The target was a DUF3368 domain-containing protein from Aquiflexum.

Target sequence: MKVVADSSVLVGFLALGKIEILTEFFYQILIPESVYEELQSLKNYGYDLGPISHGSFIVAECRNKTAVNELIKVLDIGESESIIISMERSADLLLIDEKKGRKIAENLGIKITGILGLLIKAKIEGKIDSLKSEIEVLKEKLNFRLDDKLVNYALRQVGEL

Starting minibinder: MKKRAEDYFTEEEMEKLAEKFGDVFEMFYDYVLNKKPGLSTEEFRAEVVKKAAVLLGVSEEEIKKYLD

Predicted starting complex, target first:
């Protein structure tokens, strides 16, 4: 699968120390230029970006600036570029967590998933031992804000609730 | 036979849309052709207009002013 990854998903997997799970799921992971720049700034906070050097990760330039300029009126630049690159490159899936960005992508006909969907898949495939533990790490390391209803749904899907 | 955007919109229509809204329609032509092969002309035009309206934040009627 060819996918586009927004910053929250990549930061989440970096914080878990499990970025390699993404390379096991997807042959090609496109990182928008703005998202890549955001990730580089994380070096100042002690993140190891070495795993992003894996050949499955490709930095992608967004070509349609007019389209990006419309989306930045309501989304941040990383989300905006992620959506437009998904269309430009005919990506199979967009990895995105922000609610408004997810809604816009769905209205454009883009298939989406987020970090919880990926962690559910990882649990089902035996790549992580406990979904609950990974969620706790995200909350502690990132102050990562996850909807309680979505978390409970995810835990039920894997038999941890 | 591989279909092209010119099979669904006249060259004049495509030029008017590009002039008014920029090159955003080229992206939607390619996207709909790739994701939904086999649409009728009426269906293809409707899909492109619908998606462009979402992105541009305008009504479908506003876009349709430049068609027909």
């Amino acid at each position: 699968m060819k996918v586009v990854a927004d910053s929250s998903v990549l930061v989440g997997f970096l914080a878990l120390g499990k970025i390699e799970i993404l390379t096991e799921f997807f042959y090609q992971i496109l990182i928008p230029e703005s998202v890549y720049e955001e990730l580089q700034s994380l070096k100042n906070y002690g993140y190891d970006l070495g795993p992003i050097s894996h050949g499955s990760f490709i930095v992608a330039e967004c070509r349609n600036k007019t389209a990006v300029n419309e989306l930045i009126k309501v989304l941040d630049i990383g989300e905006s570029e992620s959506i437009i690159i998904s269309m430009e490159r005919s990506a199979d899936l967009l990895l995105i967590d922000e609610k408004k960005g997810r809604k816009i992508a769905e209205n454009l006909g883009i298939k989406i998933t987020g970090i919880l969907g990926l962690l559910i898949k990882a649990k089902i495939e035996g790549k992580i031992d406990s979904l609950k533990s990974e969620i706790e790490v995200l909350k502690e390391k990132l102050n990562f804000r996850l909807d309680d209803k979505l978390v409970n749904y995810a835990l039920r899907q894997v038999g941890e609730l | 036979m591989k279909k092209r955007a010119e099979d669904y919109f006249t060259e004049e229509e495509m030029e008017k849309l590009a002039e008014k809204f920029g090159d955003v329609f080229e992206m939607f032509y390619d996207y709909v052709l790739n994701k939904k092969p086999g649409l009728s002309t009426e269906e293809f035009r409707a899909e492109v207009v619908k998606k462009a309206a979402v992105l541009l934040g305008v009504s479908e009627e506003e876009i349709k002013k430049y068609l027909d």

The structures and binding effects described here came from a prediction model, so they are plausible estimates and not measurements.

The first mutant was Asn34Leu/Leu56Gln. In the starting design, which served as the reference, binder Asn34 grazed the target's Ser90 and binder Leu56 lay against its Glu70. The result was a predicted loss, and the mutant could not be placed reliably. Glutamine may have given up useful nonpolar contact with the stem of Glu70, but either mutation could have been responsible.

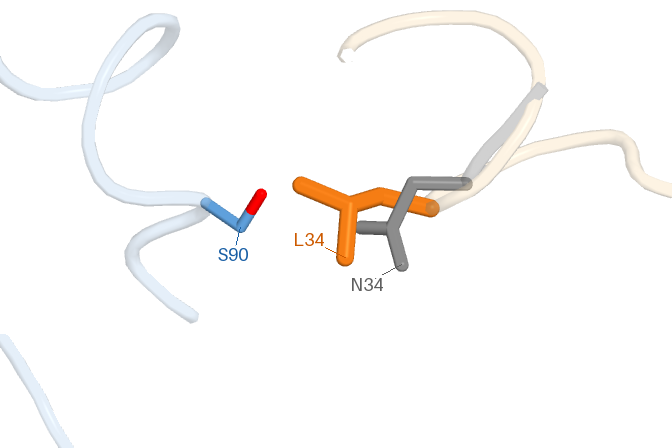
Asn34Leu is overlaid on the reference pose near target Ser90, with the old side chain gray, the new one orange and the target blue. In every panel, a dashed line is a polar contact in that particular model; the description keeps to bonds found in a majority of the models.

Leu55Asp changed a residue in the binder's third helix that rested on the target's Ala67 and Leu71. A loss was predicted, with no dependable binding geometry. Aspartate would have had to shed water against nonpolar side chains, with nothing there to balance its charge.

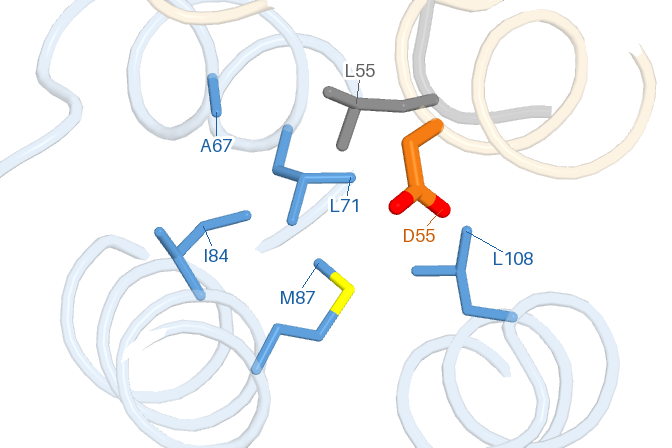
Leu55Asp is overlaid on the reference pose among target Ala67, Leu71, Ile84, Met87 and Leu108.

Met27Lys altered the binder's second helix, where the methionine touched the target's Ile84 and Met87. This came out as a predicted loss and left the docking uncertain. Lysine is similarly long and flexible, but its charged tip probably suited those hydrophobic neighbors poorly.

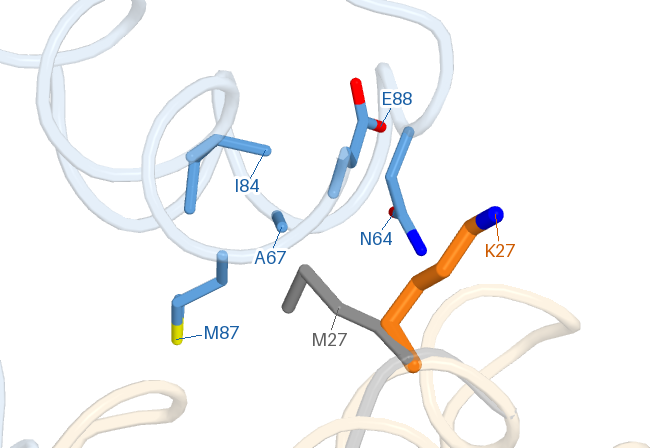
Met27Lys is overlaid on the reference pose among target Asn64, Ala67, Ile84, Met87 and Glu88.

Phe28Tyr added a hydroxyl to a ring that sat against the target's Met87 and Leu108. The model predicted a loss and found no convincing arrangement. The site may have lacked either room or a hydrogen-bond partner for the extra group.

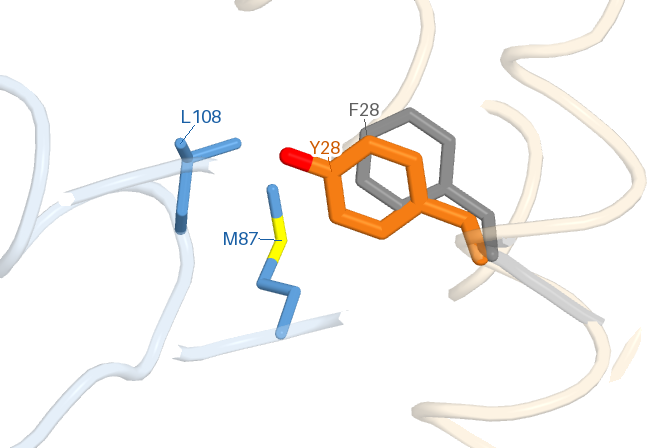
Phe28Tyr is overlaid on the reference pose beside target Met87 and Leu108.

Ile63Phe fell in the binder's fourth helix, at a residue with no consistent target contact. It brought a predicted loss and an unreliable complex. The interface contacts did not explain this, although a larger ring could have disturbed the binder's own fold.

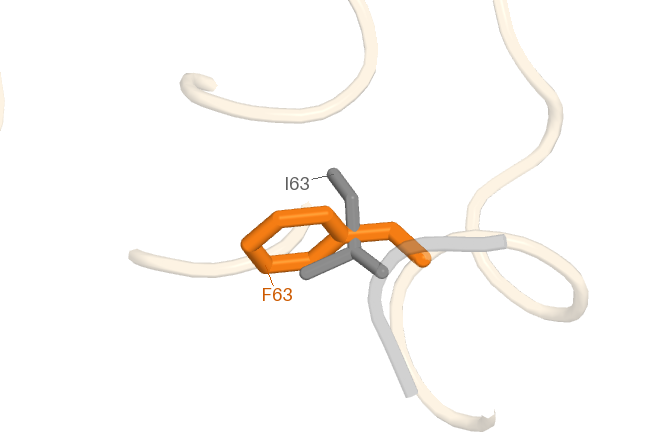
Ile63Phe is overlaid on the reference pose, with no target residue close enough to draw.

Val48Leu lengthened a third-helix side chain that had no regular contact with the target. The prediction was a loss, with the binder's position poorly defined. Any cause was presumably indirect, perhaps a shift in how its helices fitted together.

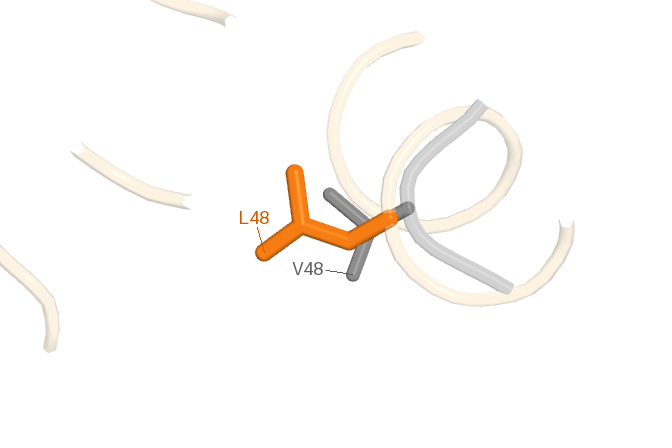
Val48Leu is shown with no target residue near enough to include.

Leu55Thr returned to the leucine resting on the target's Ala67 and Leu71. A predicted loss followed, without a trustworthy pose. Threonine is uncharged, so charge alone could not account for both results here. Like aspartate, it is shorter and more polar than leucine, which suggested a need for hydrophobic reach.

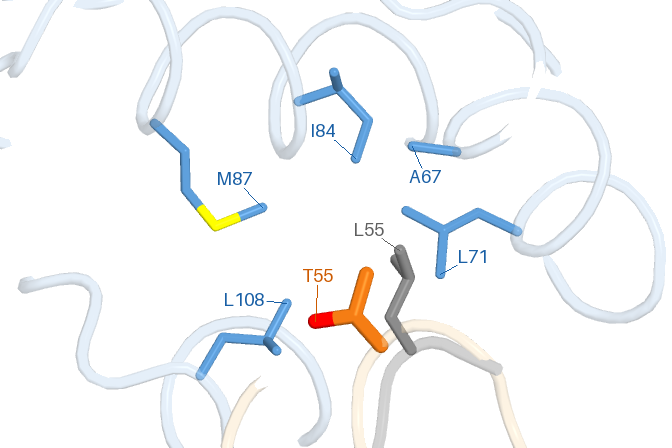
Leu55Thr is overlaid on the reference pose among target Ala67, Leu71, Ile84, Met87 and Leu108.

Tyr31Trp/Lys51Phe changed both contacting helices. Binder Tyr31 had touched the target's Met87 and hydrogen-bonded to its Gly109 backbone, while binder Lys51 lay on its Leu108. The pair produced a large predicted gain and became the reference. Trp31 kept target Met87, reached Ile110 and hydrogen-bonded to the Leu108 backbone instead. Phe51 covered target Asn107 as well as Leu108. Both rings plausibly buried more nonpolar surface, with the indole still offering a hydrogen-bond donor, but this mutant could not separate their contributions.

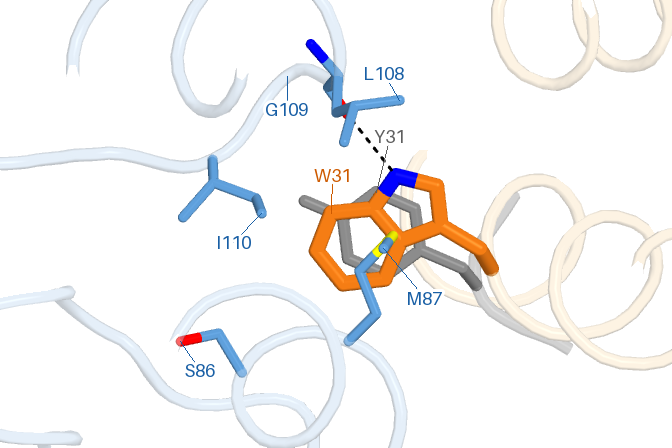
Tyr31Trp is shown with target Ser86, Met87, Leu108, Gly109 and Ile110.

Phe28Leu/Phe51Lys replaced two rings, the first touching the target's Met87 and Leu108, the second its Asn107 and Leu108. Predicted binding was essentially unchanged, and the reference stayed. Leu28 only brushed target Met87, and Lys51 retained just Leu108. Elsewhere, binder Asp23 gained a hydrogen bond to target Asn64, binder Met27 met that same residue, and binder Leu55 reached target Leu108. The two mutations may have been individually neutral or may have offset each other.

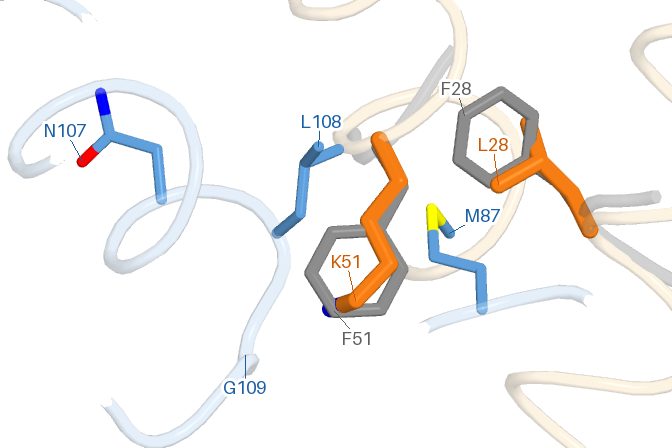
Phe28Leu/Phe51Lys is shown with target Met87, Asn107, Leu108 and Gly109.

In Asp23Tyr/Leu56Glu, the original aspartate had hydrogen-bonded to the target's Thr66 and, through a backbone bond, to its Asn64, while the leucine lay on its Glu70. The predicted loss was large, and no credible complex emerged. Disrupted hydrogen bonding and repulsion between two glutamates were both reasonable explanations.

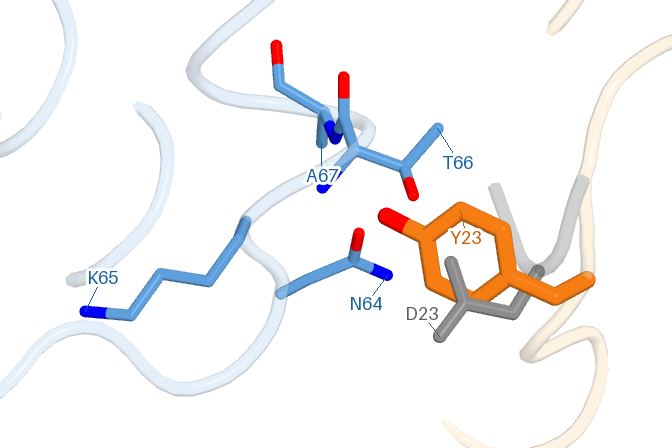
Asp23Tyr is overlaid on the reference pose near target Asn64, Lys65, Thr66 and Ala67.

Val24Trp put a bulky ring where valine had met the target's Thr66 and Ala67. It gave a large predicted loss, with the docking unresolved. In this version of the binder, the interface may have been unable to adjust around the indole.

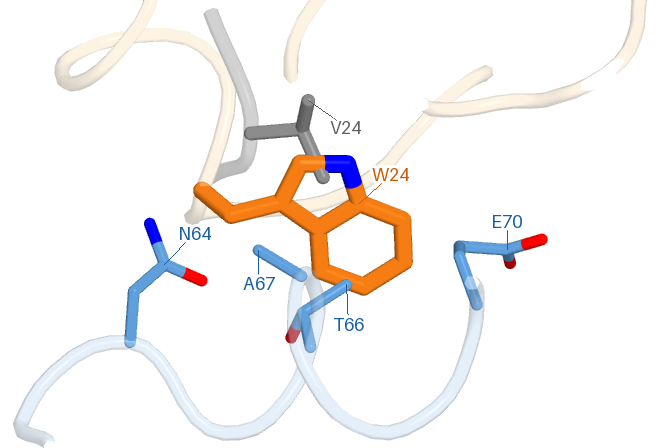
Val24Trp is overlaid on the reference pose near target Asn64, Thr66, Ala67 and Glu70.

Phe21Asp/Phe28Tyr changed a first-helix ring that skimmed the target's Thr66, together with the ring on its Met87 and Leu108. The model returned a large predicted loss and could not settle the binder's position. Tyr28 had already been unfavorable alone, so the share due to Asp21 was unclear.

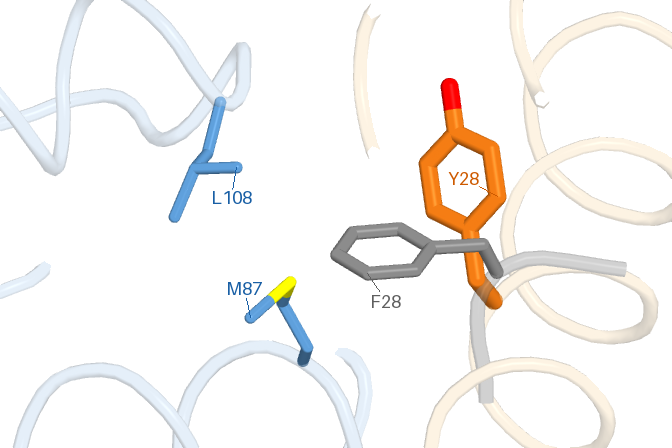
Phe28Tyr is overlaid on the reference pose next to target Met87 and Leu108.

Phe28Leu on its own shrank the side chain lying against the target's Met87 and Leu108 while keeping binder Phe51. This was a predicted gain, and it became the reference. Leu28 made only glancing contact with target Met87, but binder Met27 reached target Glu88, binder Asn34 hydrogen-bonded to target Ser90, and binder Leu55 met target Leu108. The smaller residue probably let its neighbors settle closer, consistent with tyrosine's poor showing. Since Leu28 with Lys51 had only broken even, phenylalanine appeared to be the better choice at 51.

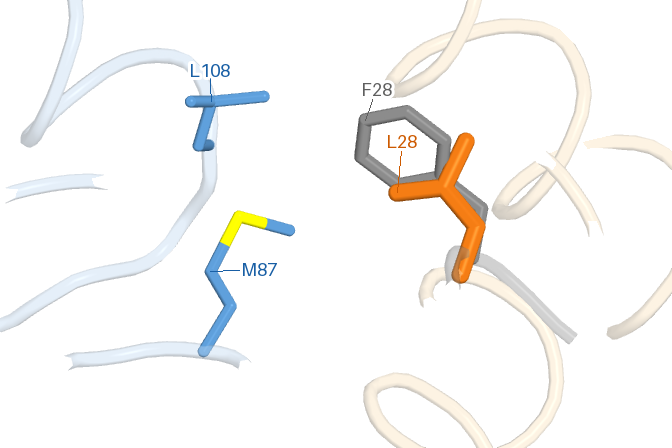
Phe28Leu is shown beside target Met87 and Leu108.

Val24Trp/Glu26Asp enlarged the valine on the target's Thr66 and Ala67 and shortened a glutamate with no lasting target contact. A gain was predicted, and both mutations were carried into the reference. Trp24 kept valine's partners and extended to target Asn64, while Asp26 stayed out of contact. Binder Asp23 lost its backbone hydrogen bond to target Asn64, binder Asn34 its bond to target Ser90, and binder Lys35 its contact with target Gly109. The same tryptophan had earlier caused a large predicted loss, so its effect seemed to depend on context. Leu28 may have let the helix accommodate it, or Asp26 may have helped indirectly, but neither idea was tested separately.

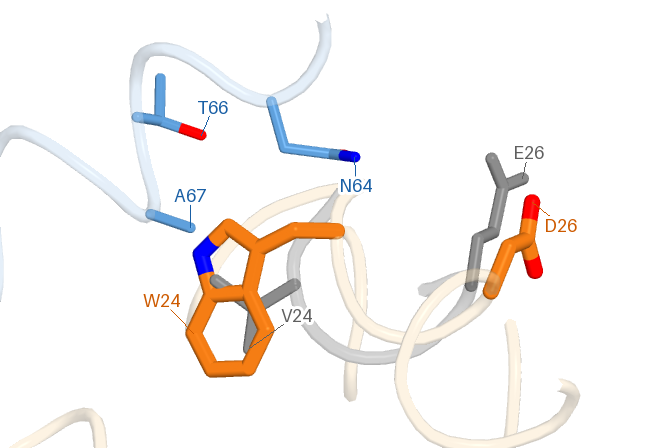
Val24Trp/Glu26Asp is shown with target Asn64, Thr66 and Ala67.

Asp23Leu/Leu56Tyr replaced an aspartate that now only grazed the target's Thr66, along with the leucine on its Glu70. The outcome was a large predicted loss with no reliable placement. Every replacement of Leu56 had fared poorly, which hinted that leucine fitted best, though each had come with a second mutation.

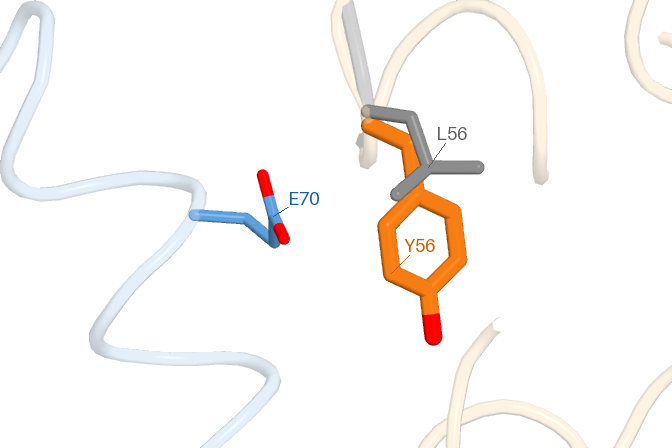
Leu56Tyr is overlaid on the reference pose beside target Glu70.

Met27Tyr/Phe51Leu changed the methionine nestled among the target's Asn64, Ile84, Met87 and Glu88, and the phenylalanine on its Leu108. A large loss was predicted, and the complex became ill-defined. A rigid ring may not have fitted where methionine could bend, and leucine may have covered less of target Leu108, but the effects could not be told apart.

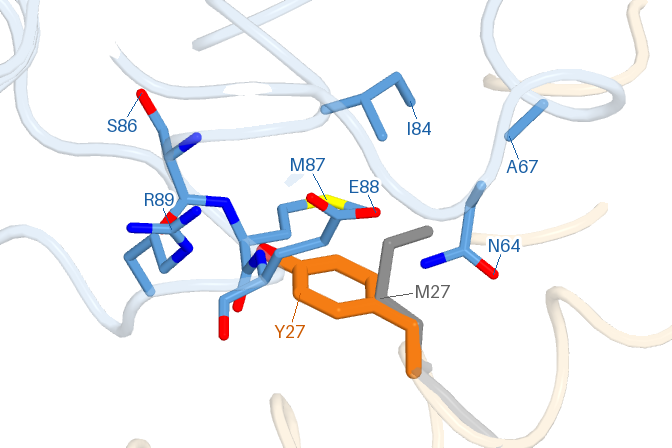
Met27Tyr is overlaid on the reference pose among target Asn64, Ala67, Ile84, Ser86, Met87, Glu88 and Arg89.

Trp31His/Lys35Trp replaced the indole that touched the target's Met87 and Ile110 and bonded to its Leu108 backbone, plus a lysine that skimmed its Ser90 and Ala91. This led to a large predicted loss and no believable binding mode. Histidine offered much less nonpolar surface, although the added bulk at 35 could also have interfered.

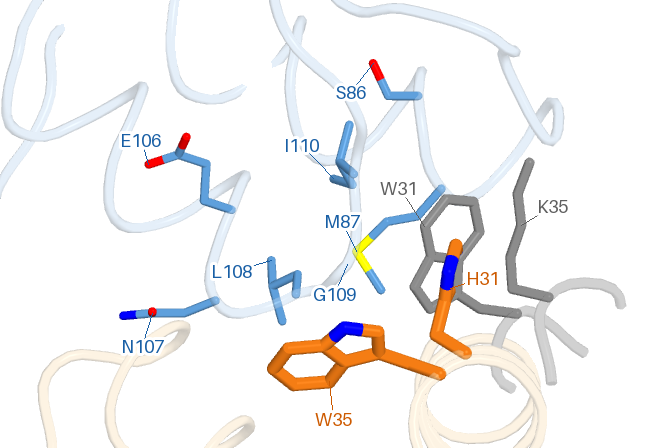
Trp31His/Lys35Trp is shown with target Ser86, Met87, Glu106, Asn107, Leu108, Gly109 and Ile110.

The best design overall was Val24Trp/Glu26Asp/Phe28Leu/Tyr31Trp/Lys51Phe, a large predicted gain over the start, with a confidently modelled interface.

Final sequence: MKKRAEDYFTEEEMEKLAEKFGDWFDMLYDWVLNKKPGLSTEEFRAEVVKFAAVLLGVSEEEIKKYLD

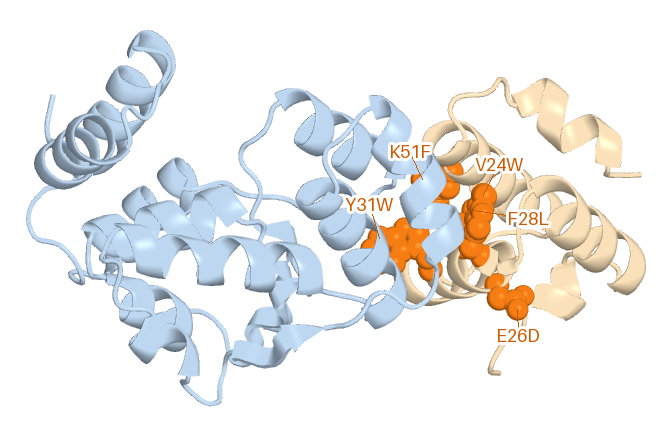
The whole final complex is shown with the target pale blue, the binder pale orange and the side chains that differ from the start as orange spheres.

The predictions favored a largely hydrophobic face built from the binder's second and third helices. On the second, they favored flexible, uncharged Met27 among the target's Asn64, Ile84, Met87 and Glu88, and Trp31 spanning its Met87 and Ile110 while hydrogen-bonding to its Leu108 backbone. A modest nonpolar residue, leucine, was preferred at 28. Trp24 over the target's Asn64, Thr66 and Ala67 was favored only in the company of Leu28 and Asp26.

On the third helix, the preferred face had Phe51 on the target's Leu108, Val54 on its Asn107 and Leu108, Leu55 on its Ala67 and Glu70, and Leu56 on its Glu70, although Val54 was never varied. The predictions argued against lysine at binder position 27, tyrosine at 28, short polar residues at 55, and extra bulk at 48 or 63, away from the interface. More tentatively, because the mutations came in pairs, they also discouraged replacing Asp23, Trp31 or Leu56.